Nanobody design against Cmr5

The target was the CRISPR type III-B/RAMP module-associated protein Cmr5 from Thermodesulfobacteriota.

Target sequence: MPNLEQERAAYAWGCVQERDICTTDYVKLSKSAPALVMGNGLMQTLAFFKSKNKDHHNNLNLHIMNWLAQRFLGRQTTDFHQIMNFLHGKDSSVYRLATEETMELLRWIRQFAAAVNDSGE

Starting nanobody, numbered sequentially rather than by an antibody scheme: QVQLAETGGGLVQPGGARTLSCAASESISNAYGMGWYRQAPGKPRELVAEIKLSGRARYGDSLKGRFTISRDNAANTVNLQMNNLAPEDTALYYCNALMFPGPSIRRYWGQGTQVTVSS

Co-folded model of the target and the binder:
Amino acid sequence: MPNLEQERAAYAWGCVQERDICTTDYVKLSKSAPALVMGNGLMQTLAFFKSKNKDHHNNLNLHIMNWLAQRFLGRQTTDFHQIMNFLHGKDSSVYRLATEETMELLRWIRQFAAAVNDSGE
Amino acid sequence: QVQLAETGGGLVQPGGARTLSCAASESISNAYGMGWYRQAPGKPRELVAEIKLSGRARYGDSLKGRFTISRDNAANTVNLQMNNLAPEDTALYYCNALMFPGPSIRRYWGQGTQVTVSS
């Protein structure tokens, strides 16, 4: 059975396969997103991307939120209001775990997004 | 699996109007983009309209000004308003969504709804 790291990497690989989604702007955002999460927090980062409402912000936001849905909600997908209600209503240990999962996902996304674009994709 | 269901097709007279609706089995807030394609007999499938989560829309080259795509989050539908229909608009119209309801991003297609423009 695949371990969590393998599942996370496979999910991240799936995130970057579509050219309309993994754009140059998406790659740039994926490089800065870890610092935003660490500096501003997970909820504030998701809200910021939502408020920016550019395609690459929305795309990365969906990638993060859907991973958290798989990990914590028993669902394949979610929406912004549902994930924010989940994060708002949980104790600090669950919130910290969600933040750690997001940071580990972003590490894979950043690496894979850069690799796909470096190959001329 | 995401299921997309088109409604609103049928027979319409030249110059008429019609609204197509696409209902999704998943929240359309989970779609990276949704849109409409069409295929007339003997022709390749072509883009009619696409709308992103941002509300940014794009249209096929010959359809500008006559067709409008919109999202209805409350109804969980993506709608296509078609005005001033002509015989060349006769086609099978497909809803399309780019979504992530499993381990990877996939394009999903409805079964299509026929729009026929004739007197």

All structures and binding effects described here were predicted by computation, not observed in experiments.

1. The first round made S54->N + G102->N. In CDR2, S54 lay against target N53 and hydrogen-bonded to target D55; in CDR3, G102 grazed target Q70 and Q76. The pair was predicted to be tolerated, without gain, and the starting design remained the current lead. N54 bonded to the backbone of target N53 instead of to D55, and N102 bonded to target Q76. Gains and losses may have cancelled.

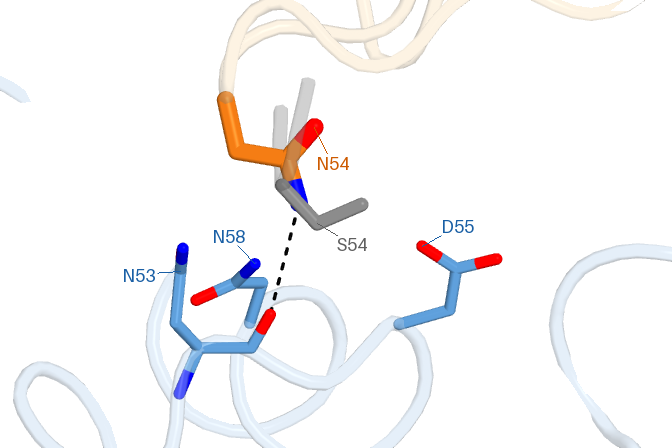
S54->N beside target N53, D55 and N58, with the old side chain gray, the new one orange and target residues blue. Dashes in these pictures mark polar contacts in a single prediction; the description keeps to bonds found in a majority of the models.

2. G33->K changed a CDR1 glycine that had no lasting contact with the target. It was predicted to improve binding and was kept. K33 formed a salt bridge with target D20, and binder K52 gained one with target D55. A positive side chain probably suited this acidic part of the surface.

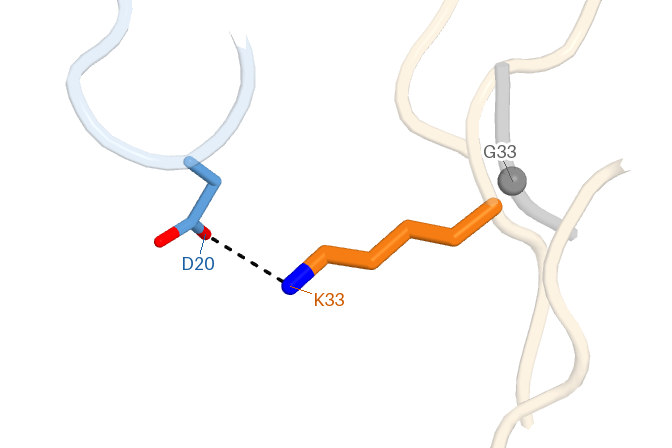
G33->K with target D20.

3. P101->G + P103->L replaced two CDR3 prolines. P101 had no consistent partner, and P103 only brushed target A10 and G14. The predicted effect was positive, making this the current lead. G101 still had no partner, but L103 settled against target Y11, W67 and Q70. Covering those aromatic residues with leucine was a plausible source of the gain, although a more flexible loop may also have contributed.

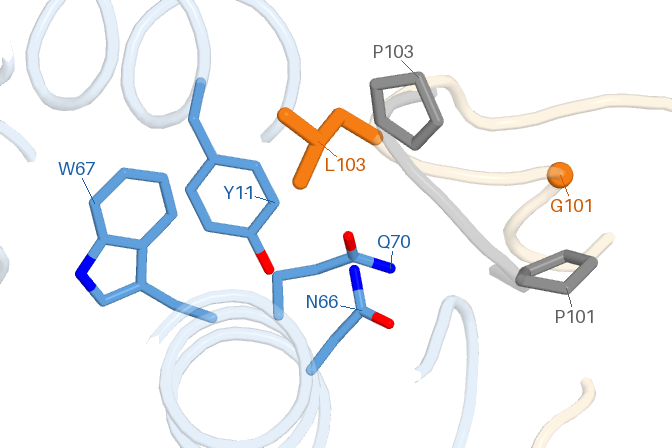
P101->G + P103->L near target Y11, N66, W67 and Q70, with the old binder overlaid on the new pose.

4. Next came E26->K + F100->P. In CDR1, E26 hydrogen-bonded to target T77; in CDR3, F100 rested against target Y11, L62, H63 and N66. The variant was expected to be a much weaker binder and was dropped. K26 found no stable partner, P100 touched target T77 instead, and binder L103 lost its packing. Swapping the aromatic ring for proline probably disturbed CDR3, though the charge reversal could have shared the blame.

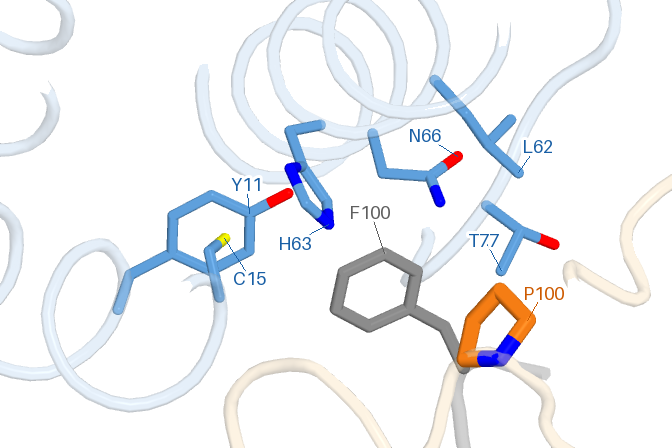
F100->P with target Y11, C15, L62, H63, N66 and T77.

5. L53->D changed a CDR2 leucine that leaned on target N58. It was predicted to be severely damaging and was discarded. The variant could not be placed reliably on the target, so its contacts were unknown. Lost nonpolar packing and repulsion from nearby target D55 were possible causes.

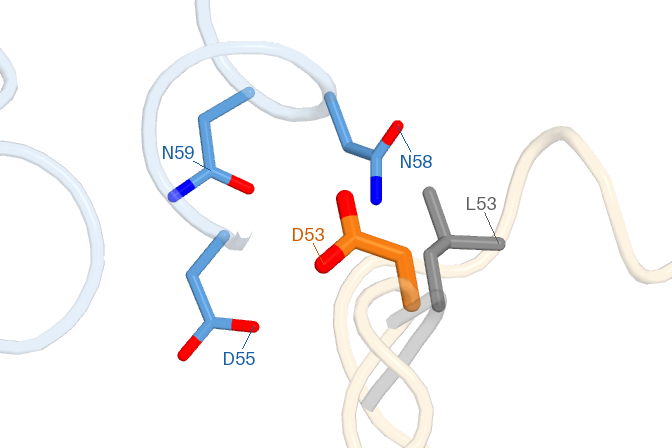
L53->D near target D55, N58 and N59, with the variant overlaid on the earlier design's pose.

6. Y32->I replaced a CDR1 tyrosine that sat against target I21, N59, L62 and H63 and hydrogen-bonded to that histidine. The change was predicted to impair binding and was not kept. Of those partners, I32 retained only I21. The shorter, branched side chain apparently could not span the patch that the ring had covered.

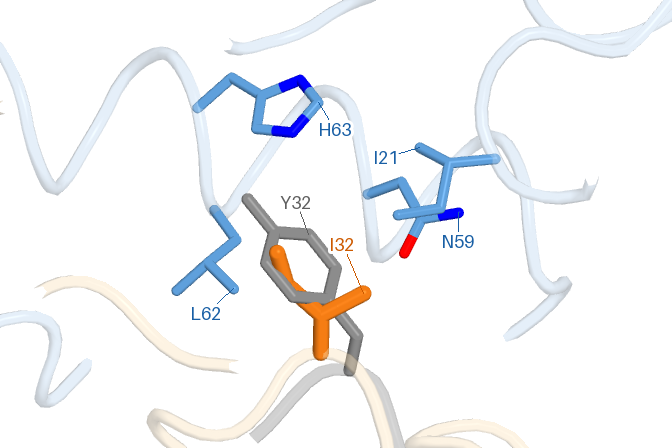
Y32->I with target I21, N59, L62 and H63.

7. K33->Y + L53->F altered the lysine paired with target D20 and the leucine touching target N58. Together they were expected to hurt binding, so the current lead stood. F53 still met N58, but Y33 hardly reached D20, and binder S54 lost its hydrogen bond to target D55. The missing salt bridge was a likely cost, though neither change was tested alone.

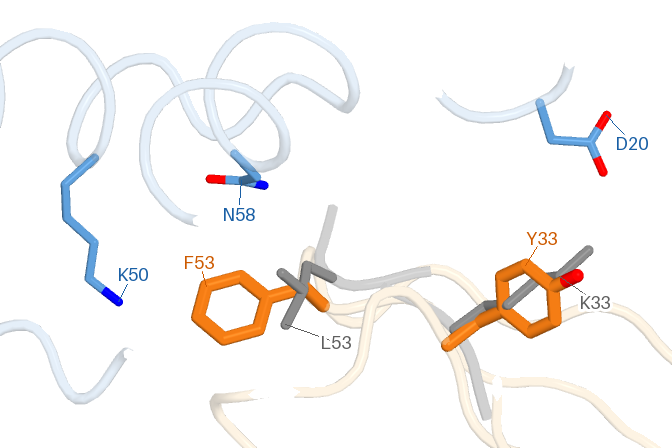
K33->Y + L53->F with target D20, K50 and N58.

8. Y32->D changed the tyrosine spanning target I21, N59, L62 and H63. The predicted effect was strongly negative, and the variant was set aside. D32 held no stable contact, and the nanobody adopted a different pose. A short, charged side chain was probably costly to bury against isoleucine and leucine.

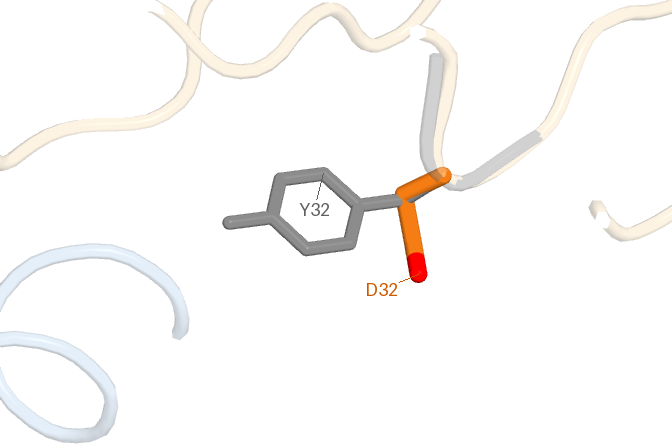
Y32->D, with the old binder overlaid on the new pose and no target residue near enough to draw.

9. S54->F replaced the serine that hydrogen-bonded to target D55 and, through its backbone, to target N53. It was predicted to impair binding greatly and was rejected. F54 lay against target N58, N59 and L62 instead. Binder K33 and R107 gained salt bridges to target E18, while binder K52 lost its bridge to D55. The bulky ring seemed to push CDR2 out of its polar site.

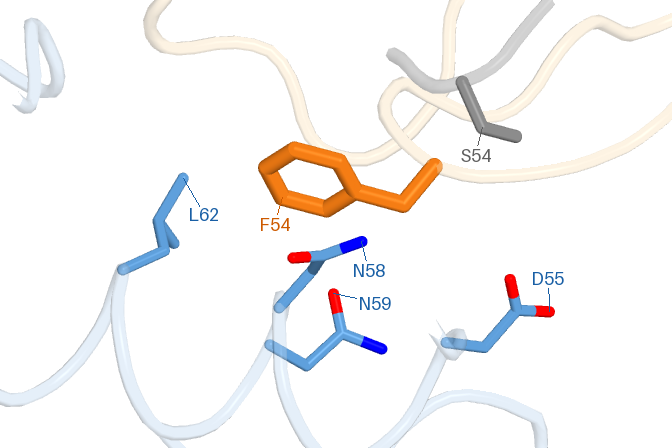
S54->F near target D55, N58, N59 and L62, with the old binder overlaid on the new pose.

10. This round combined L53->G + G102->R. L53 contacted target N58, while G102 skimmed target N66, Q70 and Q76. The pair was expected to hurt binding badly and was not carried forward. G53 made only glancing contact, the R102 backbone bonded to target Q70, and binder F100 and L103 lost target N66 and W67, respectively. Removing the leucine, crowding CDR3 or both could have been responsible.

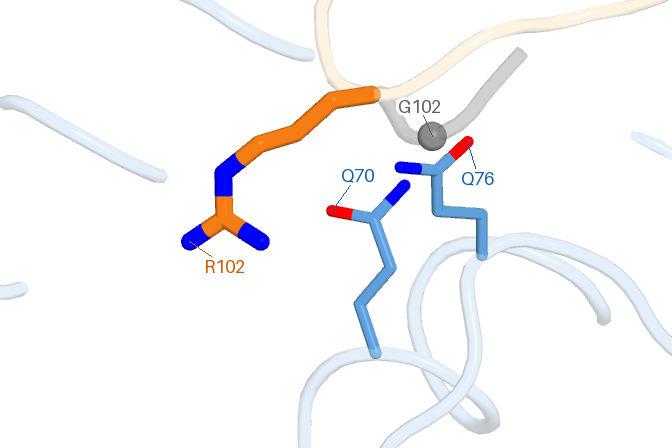
G102->R with target Q70 and Q76.

11. Y32->N + K52->N changed the tyrosine on target I21, N59, L62 and H63 and the CDR2 lysine bridging target D20 and D55. This was expected to be a weaker binder, leaving the current lead in place. N32 touched I21 and hydrogen-bonded to N59, while N52 offered D55 a hydrogen bond in place of the salt bridges. Reduced coverage of the nonpolar patch probably mattered, with the lost charge a possible contributor.

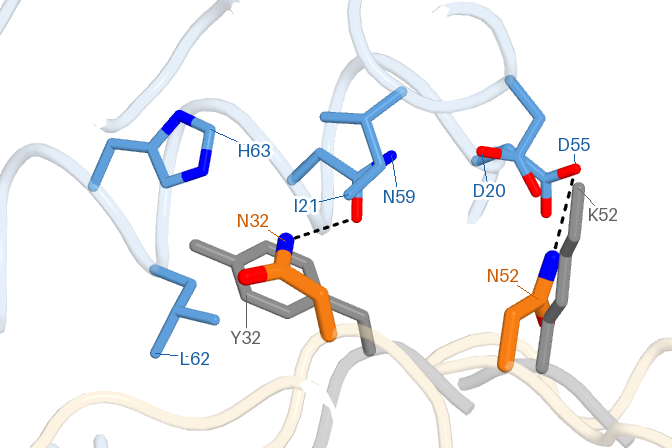
Y32->N + K52->N with target D20, I21, D55, N59, L62 and H63.

12. Y32->F removed the hydroxyl from the tyrosine that contacted target I21, N59, L62 and H63 and hydrogen-bonded to H63. It was predicted to be advantageous and joined the current lead. F32 kept the same packing partners without the hydrogen bond, while binder N30 gained side-chain contact with target T78 and binder L98 regained target I21. Taken with the other changes at this position, this suggested that the ring mattered and the hydroxyl was dispensable, perhaps even costly to bury.

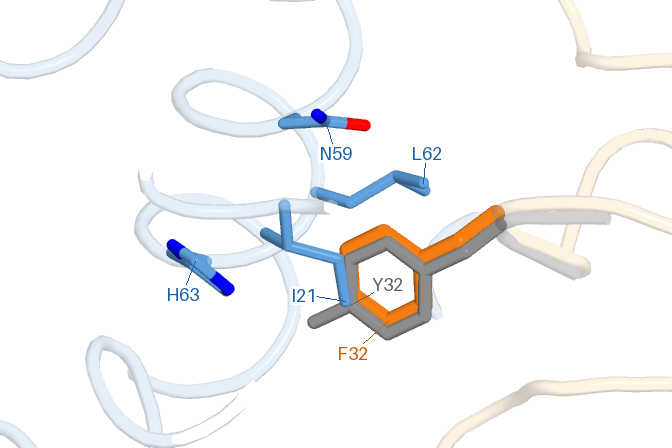
Y32->F with target I21, N59, L62 and H63.

13. K52->Q neutralized the lysine that formed salt bridges with target D20 and D55. The predicted effect was neutral, and the lysine stayed. Q52 still lay against D55, without either bridge. Binder K33 and R56 may have paired well enough with those acids on their own.

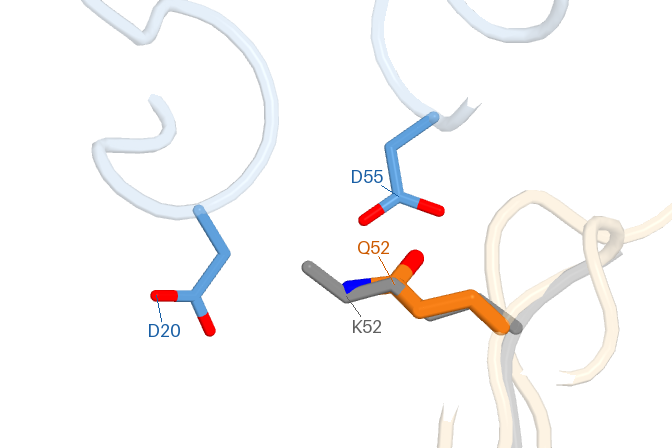
K52->Q with target D20 and D55.

14. F100->W enlarged the CDR3 ring resting on target Y11, H63 and N66. It was predicted to be highly damaging and was dropped. W100 kept those partners, added target C15 and hydrogen-bonded to the backbone of target L62, while binder N30 lost its bond to target T78. These contacts did not explain so large a penalty; the bigger ring may have strained the fit.

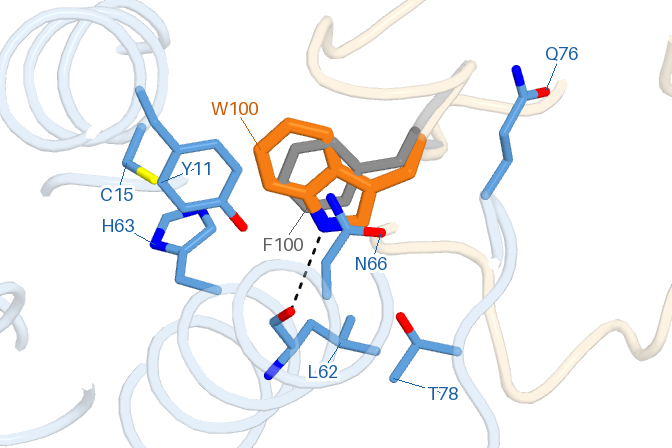
F100->W with target Y11, C15, L62, H63, N66, Q76 and T78.

15. A31->V changed a CDR1 alanine in faint contact with target L62. It was predicted to be tolerated but offered no advantage, so it was not adopted. V31 likewise only grazed L62, suggesting that the added bulk found little to cover.

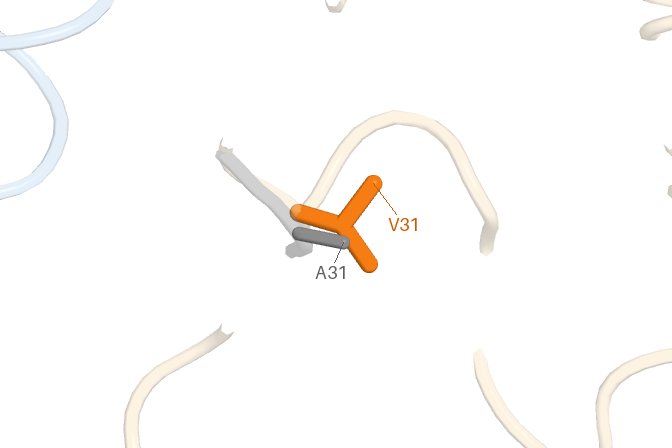
A31->V, with no target residue near enough to draw.

16. I105->W replaced a CDR3 isoleucine lying loosely by target G14, C15, I21 and H63. Predicted binding was about unchanged, and the current lead was retained. W105 pressed against target C15, E18, I21, L62 and H63, with hydrogen bonds to H63 and the C15 backbone. However, binder F32 lost target L62 and binder N30 switched partners, so the rearrangement may have offset the new contacts.

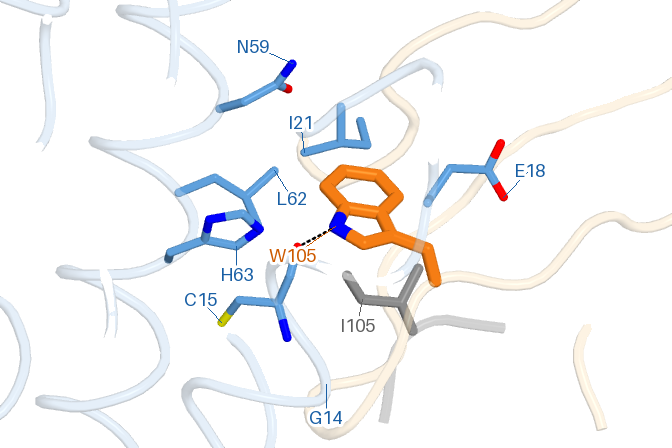
I105->W with target G14, C15, E18, I21, N59, L62 and H63.

The best design carried Y32->F + G33->K + P101->G + P103->L. It was expected to be a far stronger binder than the starting nanobody, and its interface was modelled with confidence.

Final sequence: QVQLAETGGGLVQPGGARTLSCAASESISNAFKMGWYRQAPGKPRELVAEIKLSGRARYGDSLKGRFTISRDNAANTVNLQMNNLAPEDTALYYCNALMFGGLSIRRYWGQGTQVTVSS

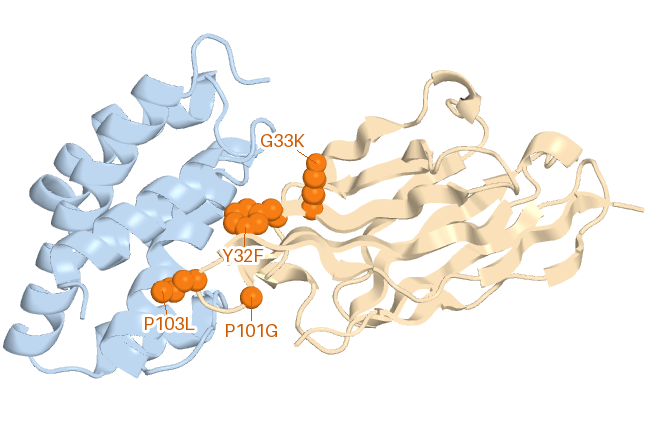
The whole final complex, with the target pale blue, the binder pale orange and side chains that differ from the start as orange spheres.

Against this target, the predictions favored a nonpolar core on the binder: phenylalanine at 32 over target I21, N59, L62 and H63, and phenylalanine at 100 against target Y11, H63 and N66. Leucine at 103, introduced together with glycine at 101, extended that core to target W67 and Q70. Beside it, they favored lysine at 33 for target D20, leucine at 53 against target N58, and a small polar residue at 54. Binder K52 and R56 both paired with target D55, though the charge at 52 appeared dispensable.

The predictions disfavored the nonaromatic replacements tried at binder position 32, aspartate at 53, phenylalanine at 54 and tryptophan at 100. Proline at 100, glycine at 53 and arginine at 102 were also suspect, but were tried only alongside other changes. Extra bulk at 31 or 105 brought no predicted benefit, even where it added contacts.